# Fitting an antibody to a face of mixed acidic and greasy side chains

The site on Immunity protein 53 from Cohaesibacter posed an awkward chemical problem. Its strands displayed glutamates and amides right beside leucine, methionine and aromatic rings. Covering greasy groups is generally favorable, but it also strips water from their polar neighbors, which then need new partners.

The target sequence: MNVSKIEAWFKDRCDGDWEHQGGITIETTDNPGWYILIEFDDLKHGVDSTIKERNILRSDSDFIMFNYQKEAQSLEISCGVNNLSEALEIFLGLED

The starting antibody Fv: VH: DVQLQESGPGLVKPSQSLSLTCTVTGYSIISGYFHNWIRQFPGNKLEWMGYISTSGRLIYNPSLKSRISITRDTSKNQFFLQLNSVTTEDTATYYCAIIRHMIMYWGQGTLVTVSA VL: DIVLTQSPTIMSVSPGEKVTLTCSASSSILSYYLYWYQQKPGSSPKVWIYSAVFLESGVPARFSGSGSGTSYSLTISSMEAEDAASYFCLQYAQFPFTFGGGTKLELK

The two are predicted to dock like this:
Amino acid sequence: MNVSKIEAWFKDRCDGDWEHQGGITIETTDNPGWYILIEFDDLKHGVDSTIKERNILRSDSDFIMFNYQKEAQSLEISCGVNNLSEALEIFLGLED
Amino acid sequence: DVQLQESGPGLVKPSQSLSLTCTVTGYSIISGYFHNWIRQFPGNKLEWMGYISTSGRLIYNPSLKSRISITRDTSKNQFFLQLNSVTTEDTATYYCAIIRHMIMYWGQGTLVTVSA
Amino acid sequence: DIVLTQSPTIMSVSPGEKVTLTCSASSSILSYYLYWYQQKPGSSPKVWIYSAVFLESGVPARFSGSGSGTSYSLTISSMEAEDAASYFCLQYAQFPFTFGGGTKLELK
């Protein structure tokens, strides 16, 4: 996983205003695993709502779940301990 | 330890506004959690009322959208509920709650009675 | 709105009996977003089963969850006195978040 793609995603959306109310949060969970919150602005650059069709369940510890909420302008991602890079690549790949 | 404590008047007259405070300890409300209000009617039915996100984004239950307001004061680590034009049907136990990593954690609850 | 229907509304069960509580959704949801909460009188609800099948820490192993799509269950393999409580299902796959009407589980 090349983190510069995440940097580019964020930089491309910064306009002096949006980044005070939007962005990416990445946290560890007690389960264990990762939780990712992306808050976006549909008017500027939206997230493809079909990402919720990309859910992956391979096992209790190897999974990626997307929860796209158009009304909240948010995407939540929950995944297993080893799924962080995979989850972010899926998210960033949908920008193509 | 994270704690959520509701406070406010236990009795409100019809047609007035219901106002409640949730005081949060153990974390900062600007962290990546969703801050919710939920109520439980007599007879135990639960209704999710809405939330404010850490970035200040608001989502309300459509059943309440014209009457509800959720706000926060990040300097006091508090978030608030206002419900306008109440009737006796708004009598319920009101909970503040957080959603952390898709799991909801509840405050203690406070009974609000709407009565003349 | 996704309507969650729980039946029965009240269930009385003798110690040691198997208990099955149901939660039906008005449209299909991913089981990952279906949760069960336990509430005892005078207390707030507590998460009991998350993502339909996983027990919260401290929940006795006699509890289990199952289901997918529109049909979900909470099972207690052998009823104990401390299990007497109200049980609610919750979905948060889409707004508004909705709860089932609950099942009050009583000890006979």

Nothing here was measured: structures and binding effects alike were predicted by computation. The prefixes H: and L: mark the antibody's heavy and light chains, unprefixed residues belong to the target, and numbering is sequential along each chain. Each variant was built on the best design so far, called the reference, and compared with it.

## The rings of the heavy and light loops

The first variant combined H:Tyr33 to Ser with H:Phe34 to Leu in CDR-H1. The tyrosine had no lasting contact with the target, while the phenylalanine rested on Leu37. The predicted effect was negative, and the complex could not be modelled with confidence. Leucine may have covered Leu37 less well than a broad ring, though either substitution could have been responsible.

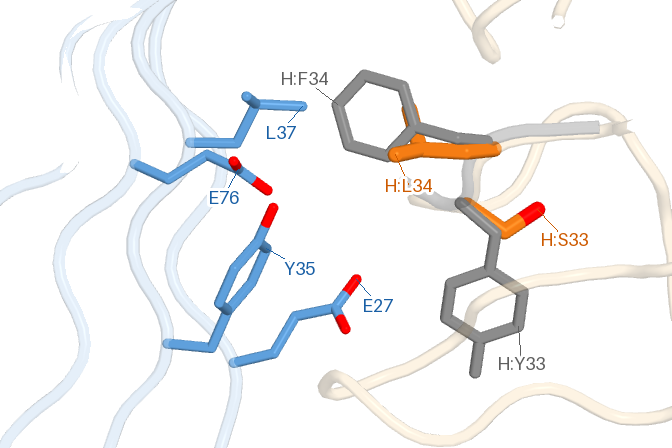
H:Phe34 to Leu and H:Tyr33 to Ser, with old side chains in gray, new ones in orange, and target Glu27, Tyr35, Leu37 and Glu76 in blue. Here and below, any dashes link polar atoms that lie close in one sampled model; the discussion ignores those that don't recur across predictions.

In the light chain, L:Leu30 to Val in CDR-L1 was paired with L:Tyr92 to Asp in CDR-L3. The leucine grazed Asn55, and the tyrosine brushed Asn67 and Gln69. This pair was predicted to be harmful. No reliable arrangement of the complex emerged, so contacts could not explain why, although an added carboxylate may have suited this acidic face poorly.

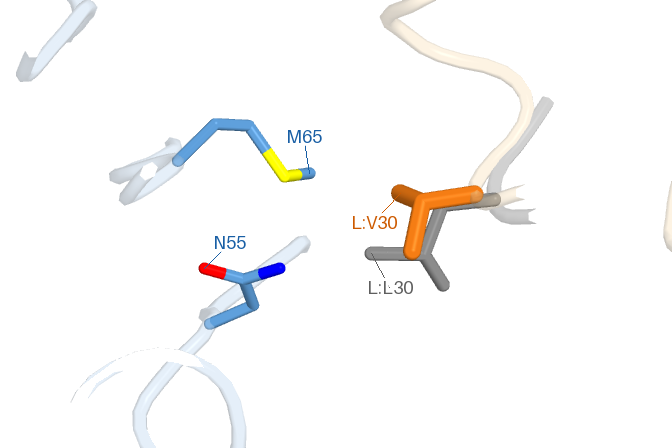
L:Leu30 to Val, with target Asn55 and Met65.

Next came H:Gly32 to Lys in CDR-H1 with H:His101 to Asn in CDR-H3. The glycine just reached Glu27, whereas the histidine hydrogen-bonded to it and lay against Thr29 and Tyr35. The predicted effect was negative, with the antibody's placement left uncertain. Asparagine can donate a hydrogen bond but lacks a ring for packing, which may have mattered; so may the bulk of lysine in a glycine's place.

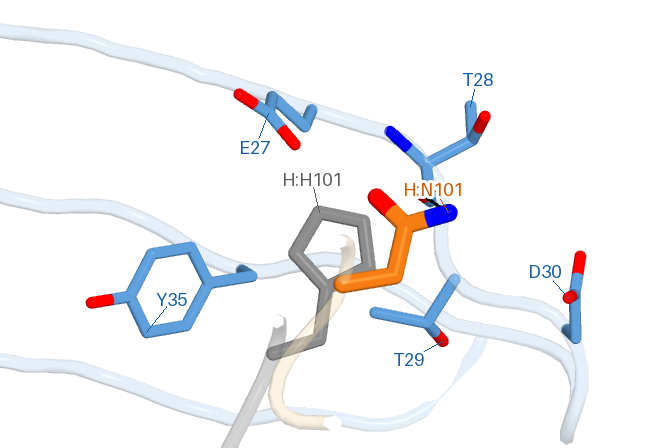
H:His101 to Asn, with target Glu27, Thr29 and Tyr35.

Another variant joined H:Met102 to Leu in CDR-H3 with L:Phe95 to Leu in CDR-L3. The methionine skimmed Tyr35, Asn67, Glu76 and Ser78, and the phenylalanine leaned on Gln69 and Ala72. The predicted effect was strongly positive, and this variant became the reference.

H:Leu102 touched Glu76 and Ser78 only lightly. L:Leu95 stayed against Gln69 and added a hydrogen bond to it from its own backbone, while the backbone of L:Tyr92 gained one to Asn67. A smaller side chain may have let CDR-L3 settle against these amides, but neither substitution was tried alone.

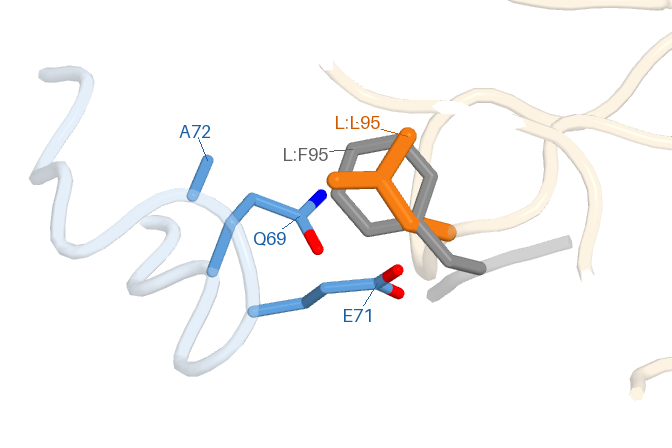
L:Phe95 to Leu, with target Gln69, Glu71 and Ala72.

## The light chain along Met65 and Asn67

L:Tyr32 to Asn changed a CDR-L1 residue that lay across Phe63, Met65 and Ser78 and hydrogen-bonded to the serine. It was predicted to be harmful. The asparagine kept Met65 and bonded to Asn55, but no longer reached Phe63 or Ser78. Gains elsewhere, including a salt bridge from H:Arg100 to Asp30, apparently did not make up for the lost aromatic surface.

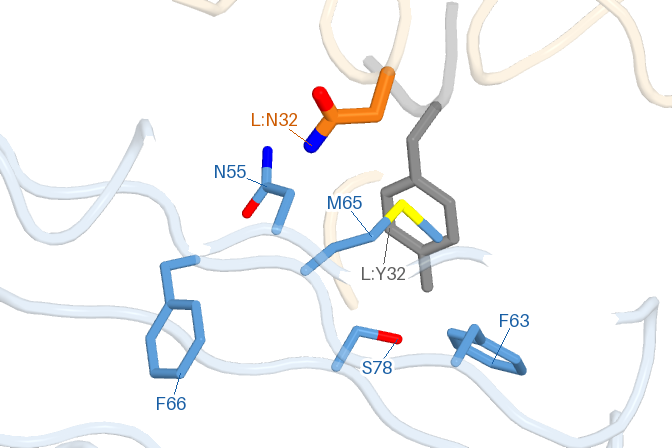
L:Tyr32 to Asn, with target Asn55, Phe63, Met65 and Ser78.

H:Tyr60 to Asn in CDR-H2 was then tried with L:Tyr92 to Asn. The heavy-chain tyrosine grazed Glu71, and the light-chain one bonded through its backbone to Asn67 and Gln69. Together they had a negative predicted effect. H:Asn60 made no persistent contact, and L:Asn92 kept the bond to Asn67 but lost that to Gln69. The L:Tyr92 ring may have helped position its backbone, although the pairing left the cause open.

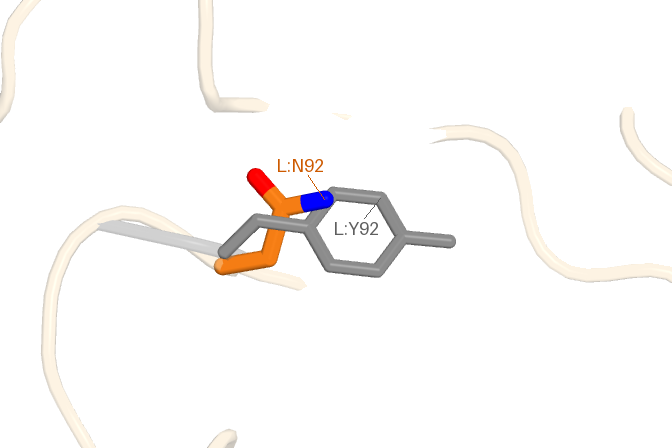
A close-up of L:Tyr92 to Asn, with no target residue near enough to be drawn.

L:Leu30 to Lys replaced a side chain in glancing contact with Asn55 and Met65. The substitution was predicted to be very harmful. The lysine brushed Lys52 and Asn55, while L:Phe54 lost its packing against Asp60 and L:Ala93 its backbone bond to Gln69. Repulsion between the lysines plausibly shifted the light chain, which would explain how a peripheral position disturbed other loops.

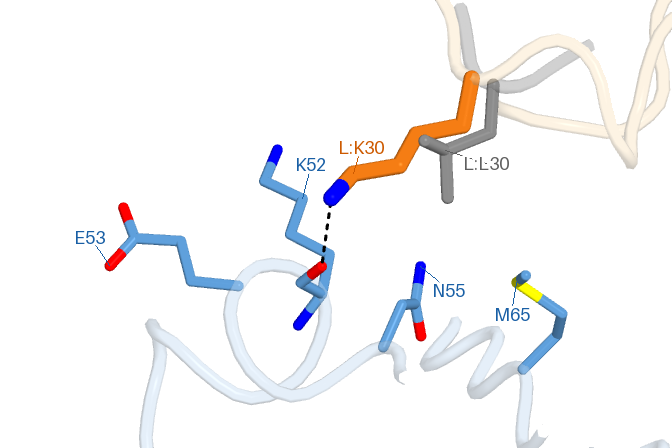
L:Leu30 to Lys, with target Lys52, Glu53, Asn55 and Met65.

## CDR-H2 around Glu39

H:Ser55 to Arg came together with L:Leu30 to Thr. The serine sat against Gln21, hydrogen-bonding to its backbone and to Glu39, and the leucine skimmed Asn55 and Met65. The pair was predicted to be harmless but no improvement, so the reference stayed.

The arginine formed a salt bridge with Glu39, bonded to Thr25 and stretched along Gln21, Gly22 and Gly23. Threonine kept the leucine's faint contacts, and L:Tyr32 lost its bond to Ser78. That loss, or the cost of ordering a long charged side chain, may have offset the new contacts.

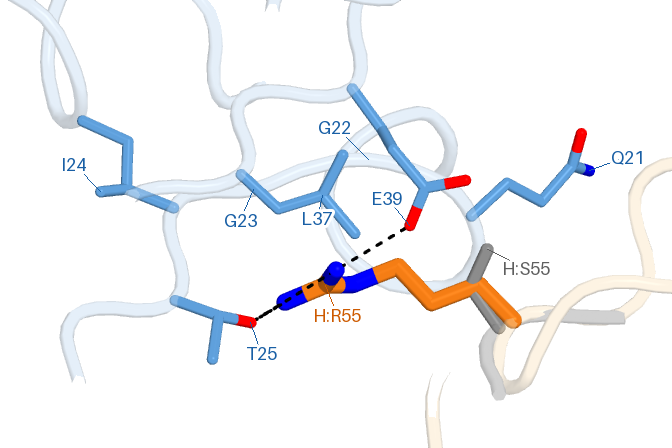
H:Ser55 to Arg, with target Gln21, Gly22, Gly23, Thr25 and Glu39.

H:Arg57 to Lys altered a residue that formed a salt bridge with Glu39 and hydrogen-bonded to the backbones of Gln21, Phe40, Ala72 and Gln73. The predicted effect was about neutral, and arginine was retained. Lysine gave up that network, pairing with Asp41 and resting on Ala72 instead. A positive charge that could reach a nearby carboxylate seemed to matter more than the exact bonds.

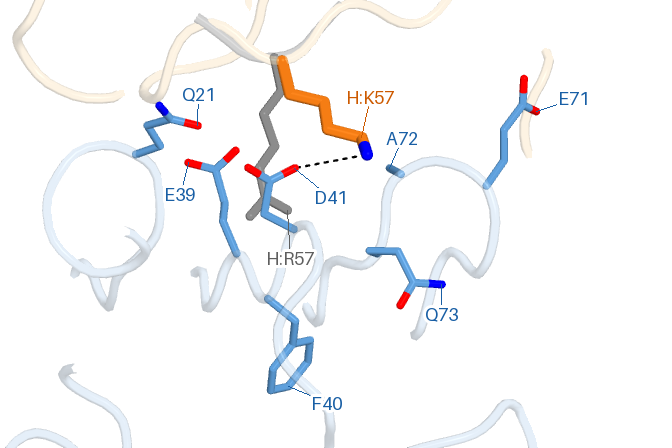
H:Arg57 to Lys, with target Gln21, Glu39, Phe40, Asp41, Ala72 and Gln73.

In the same loop, H:Ser53 to Thr was combined with H:Ser55 to Asn. Both serines hydrogen-bonded to Glu39, and H:Ser55 also bonded to the Gln21 backbone. This variant was predicted to be harmful. The new residues still touched Glu39, the threonine only faintly, but neither bonded to it, and H:Arg57 stopped packing against it. Covering a carboxylate while removing its partners was the likely cost; the arginine tolerated earlier at H:55 had supplied a salt bridge.

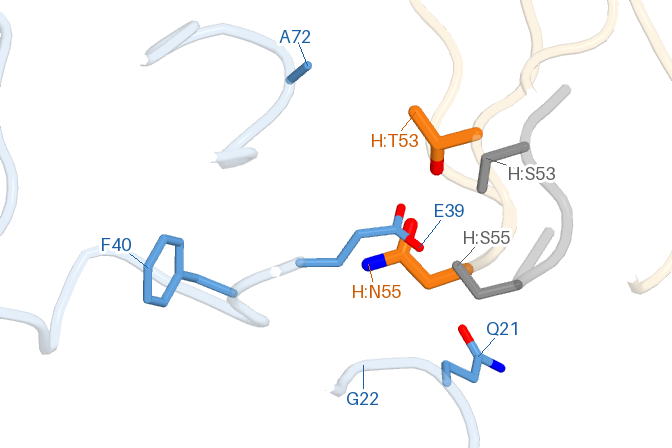
H:Ser55 to Asn and H:Ser53 to Thr, with target Gln21, Gly22 and Glu39.

## The nonpolar patches at Phe63 and Leu37

L:Tyr32 to Thr returned to the ring that covered Phe63 and Met65 and bonded to Ser78. Here the predicted effect was strongly negative, and no dependable model of the complex was obtained. Threonine has a hydroxyl but little of tyrosine's reach. Since asparagine had also fared poorly, while another variant had lost the Ser78 bond without net harm, the ring was probably the valuable part.

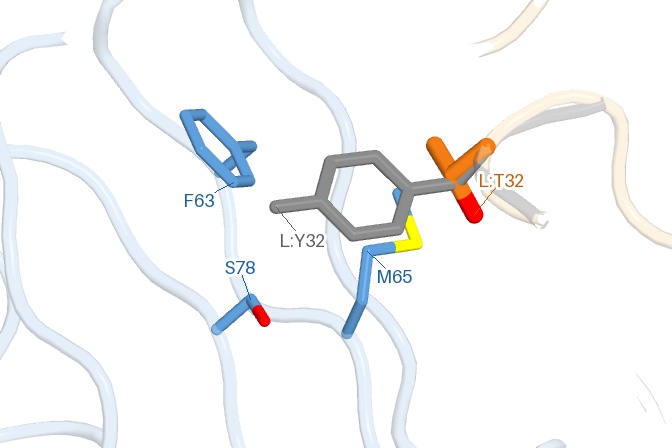
L:Tyr32 to Thr, overlaid on the reference's modelled position, with target Phe63, Met65 and Ser78.

H:Thr54 to Pro changed the residue between the CDR-H2 serines, which had no consistent target contact. It was predicted to be helpful and was carried into the reference. The proline packed against Leu37, and the backbone of H:Ser55 gained a hydrogen bond to Glu39. Proline likely offered Leu37 a nonpolar surface while holding the loop in a shape suited to the glutamate.

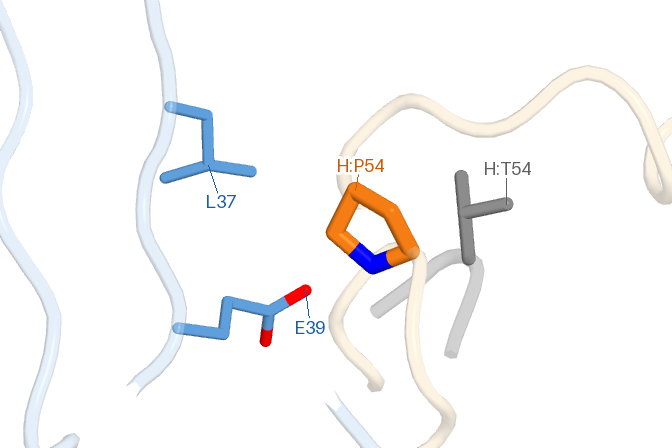
H:Thr54 to Pro, with target Leu37 and Glu39.

## Around the amides of Asn31 and Asn67

H:Tyr60 to Val was paired with the framework substitution L:Tyr50 to Asn. The first tyrosine brushed Glu71, and the second lay against Asn31 and hydrogen-bonded to it. The combination was predicted to be harmless, leaving the reference unchanged. Neither new residue held a contact with the target, which suggested that both tyrosines' contacts were dispensable.

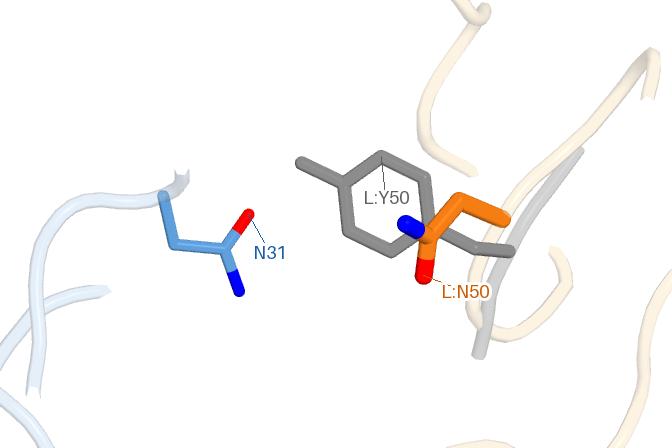
L:Tyr50 to Asn, with target Asn31.

H:Phe34 to Val accompanied L:Tyr50 to Phe, changing the ring on Leu37 and the tyrosine bonded to Asn31. A large negative effect was predicted. Valine lost touch with the target, while L:Phe50 rested on Asp30 and Asn31 without a hydrogen bond. Among other shifts, H:His101 left Tyr35 and bonded to Glu27 through its backbone instead of its side chain. Because L:Tyr50 had seemed replaceable, losing H:Phe34 was the likelier cause, though a nonpolar ring against Asp30 could also have contributed.

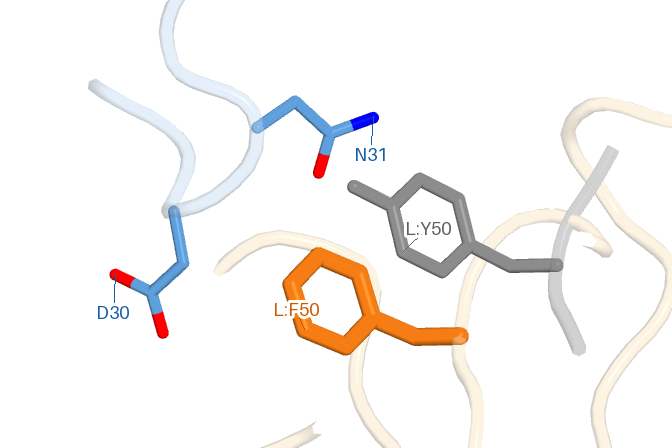
L:Tyr50 to Phe, with target Asp30 and Asn31.

In CDR-L1, L:Ser31 to Gly was combined with L:Tyr33 to Asn. The serine had no stable contact, and the tyrosine leaned on Asn67. The predicted effect was positive, and both substitutions entered the reference.

L:Asn33 hydrogen-bonded to Asn67, and L:Gly31 grazed Lys52, Asn55, Met65 and Phe66. In the heavy chain, H:Phe34 gained packing against Glu76 and H:Leu102 against Asn67, although CDR-H2 lost some bonds to the target's backbone. Amides pair well, and glycine may have let the loop approach more closely, but their shares could not be separated.

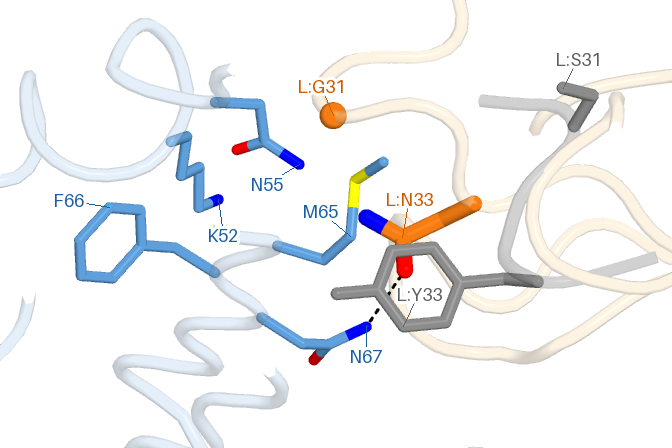
L:Tyr33 to Asn and L:Ser31 to Gly, with target Lys52, Asn55, Met65, Phe66 and Asn67.

## The whole interface

The best design carried H:Thr54 to Pro, H:Met102 to Leu, L:Ser31 to Gly, L:Tyr33 to Asn and L:Phe95 to Leu. Relative to the start, their predicted effect was strongly positive, and the interface was modelled with confidence.

Its sequence: VH: DVQLQESGPGLVKPSQSLSLTCTVTGYSIISGYFHNWIRQFPGNKLEWMGYISPSGRLIYNPSLKSRISITRDTSKNQFFLQLNSVTTEDTATYYCAIIRHLIMYWGQGTLVTVSA VL: DIVLTQSPTIMSVSPGEKVTLTCSASSSILGYNLYWYQQKPGSSPKVWIYSAVFLESGVPARFSGSGSGTSYSLTISSMEAEDAASYFCLQYAQLPFTFGGGTKLELK

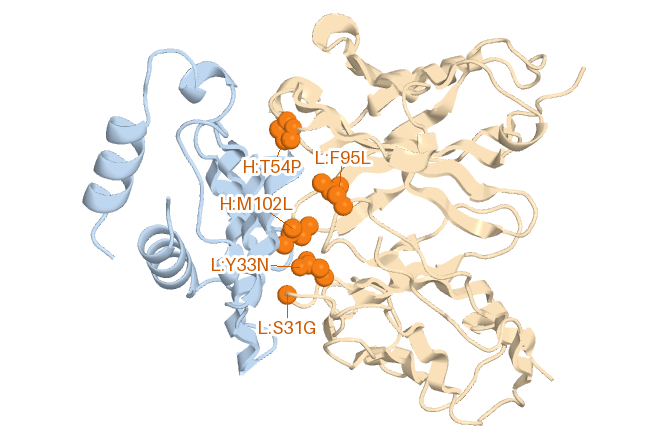
The whole final complex, with the target in pale blue, the antibody in pale orange and side chains that differ from the start as orange spheres.

The predictions favored nonpolar cover for the target's greasy patches: H:Phe34 and H:Pro54 on Leu37, and an aromatic ring at L:32, which ended up against Asn55, Leu57 and Met65 while L:Phe54 covered Phe63. They also favored partners for its polar groups: hydrogen-bond donors at H:53 and H:55 that could reach Glu39, a positive charge at H:57, and probably histidine at H:101 for Glu27. On the evidence of paired substitutions, the strand bearing Asn67 and Gln69 preferred leucines at H:102 and L:95, glycine at L:31 and asparagine at L:33, with hydrogen bonds from the CDR-L3 backbone.

The predictions disfavored lysine at L:30 beside Lys52, small polar residues at L:32, and covering Glu39 at the expense of its hydrogen bonds. Less certainly, since each was changed only alongside another residue, they argued against removing the rings at H:34, H:101 and L:92.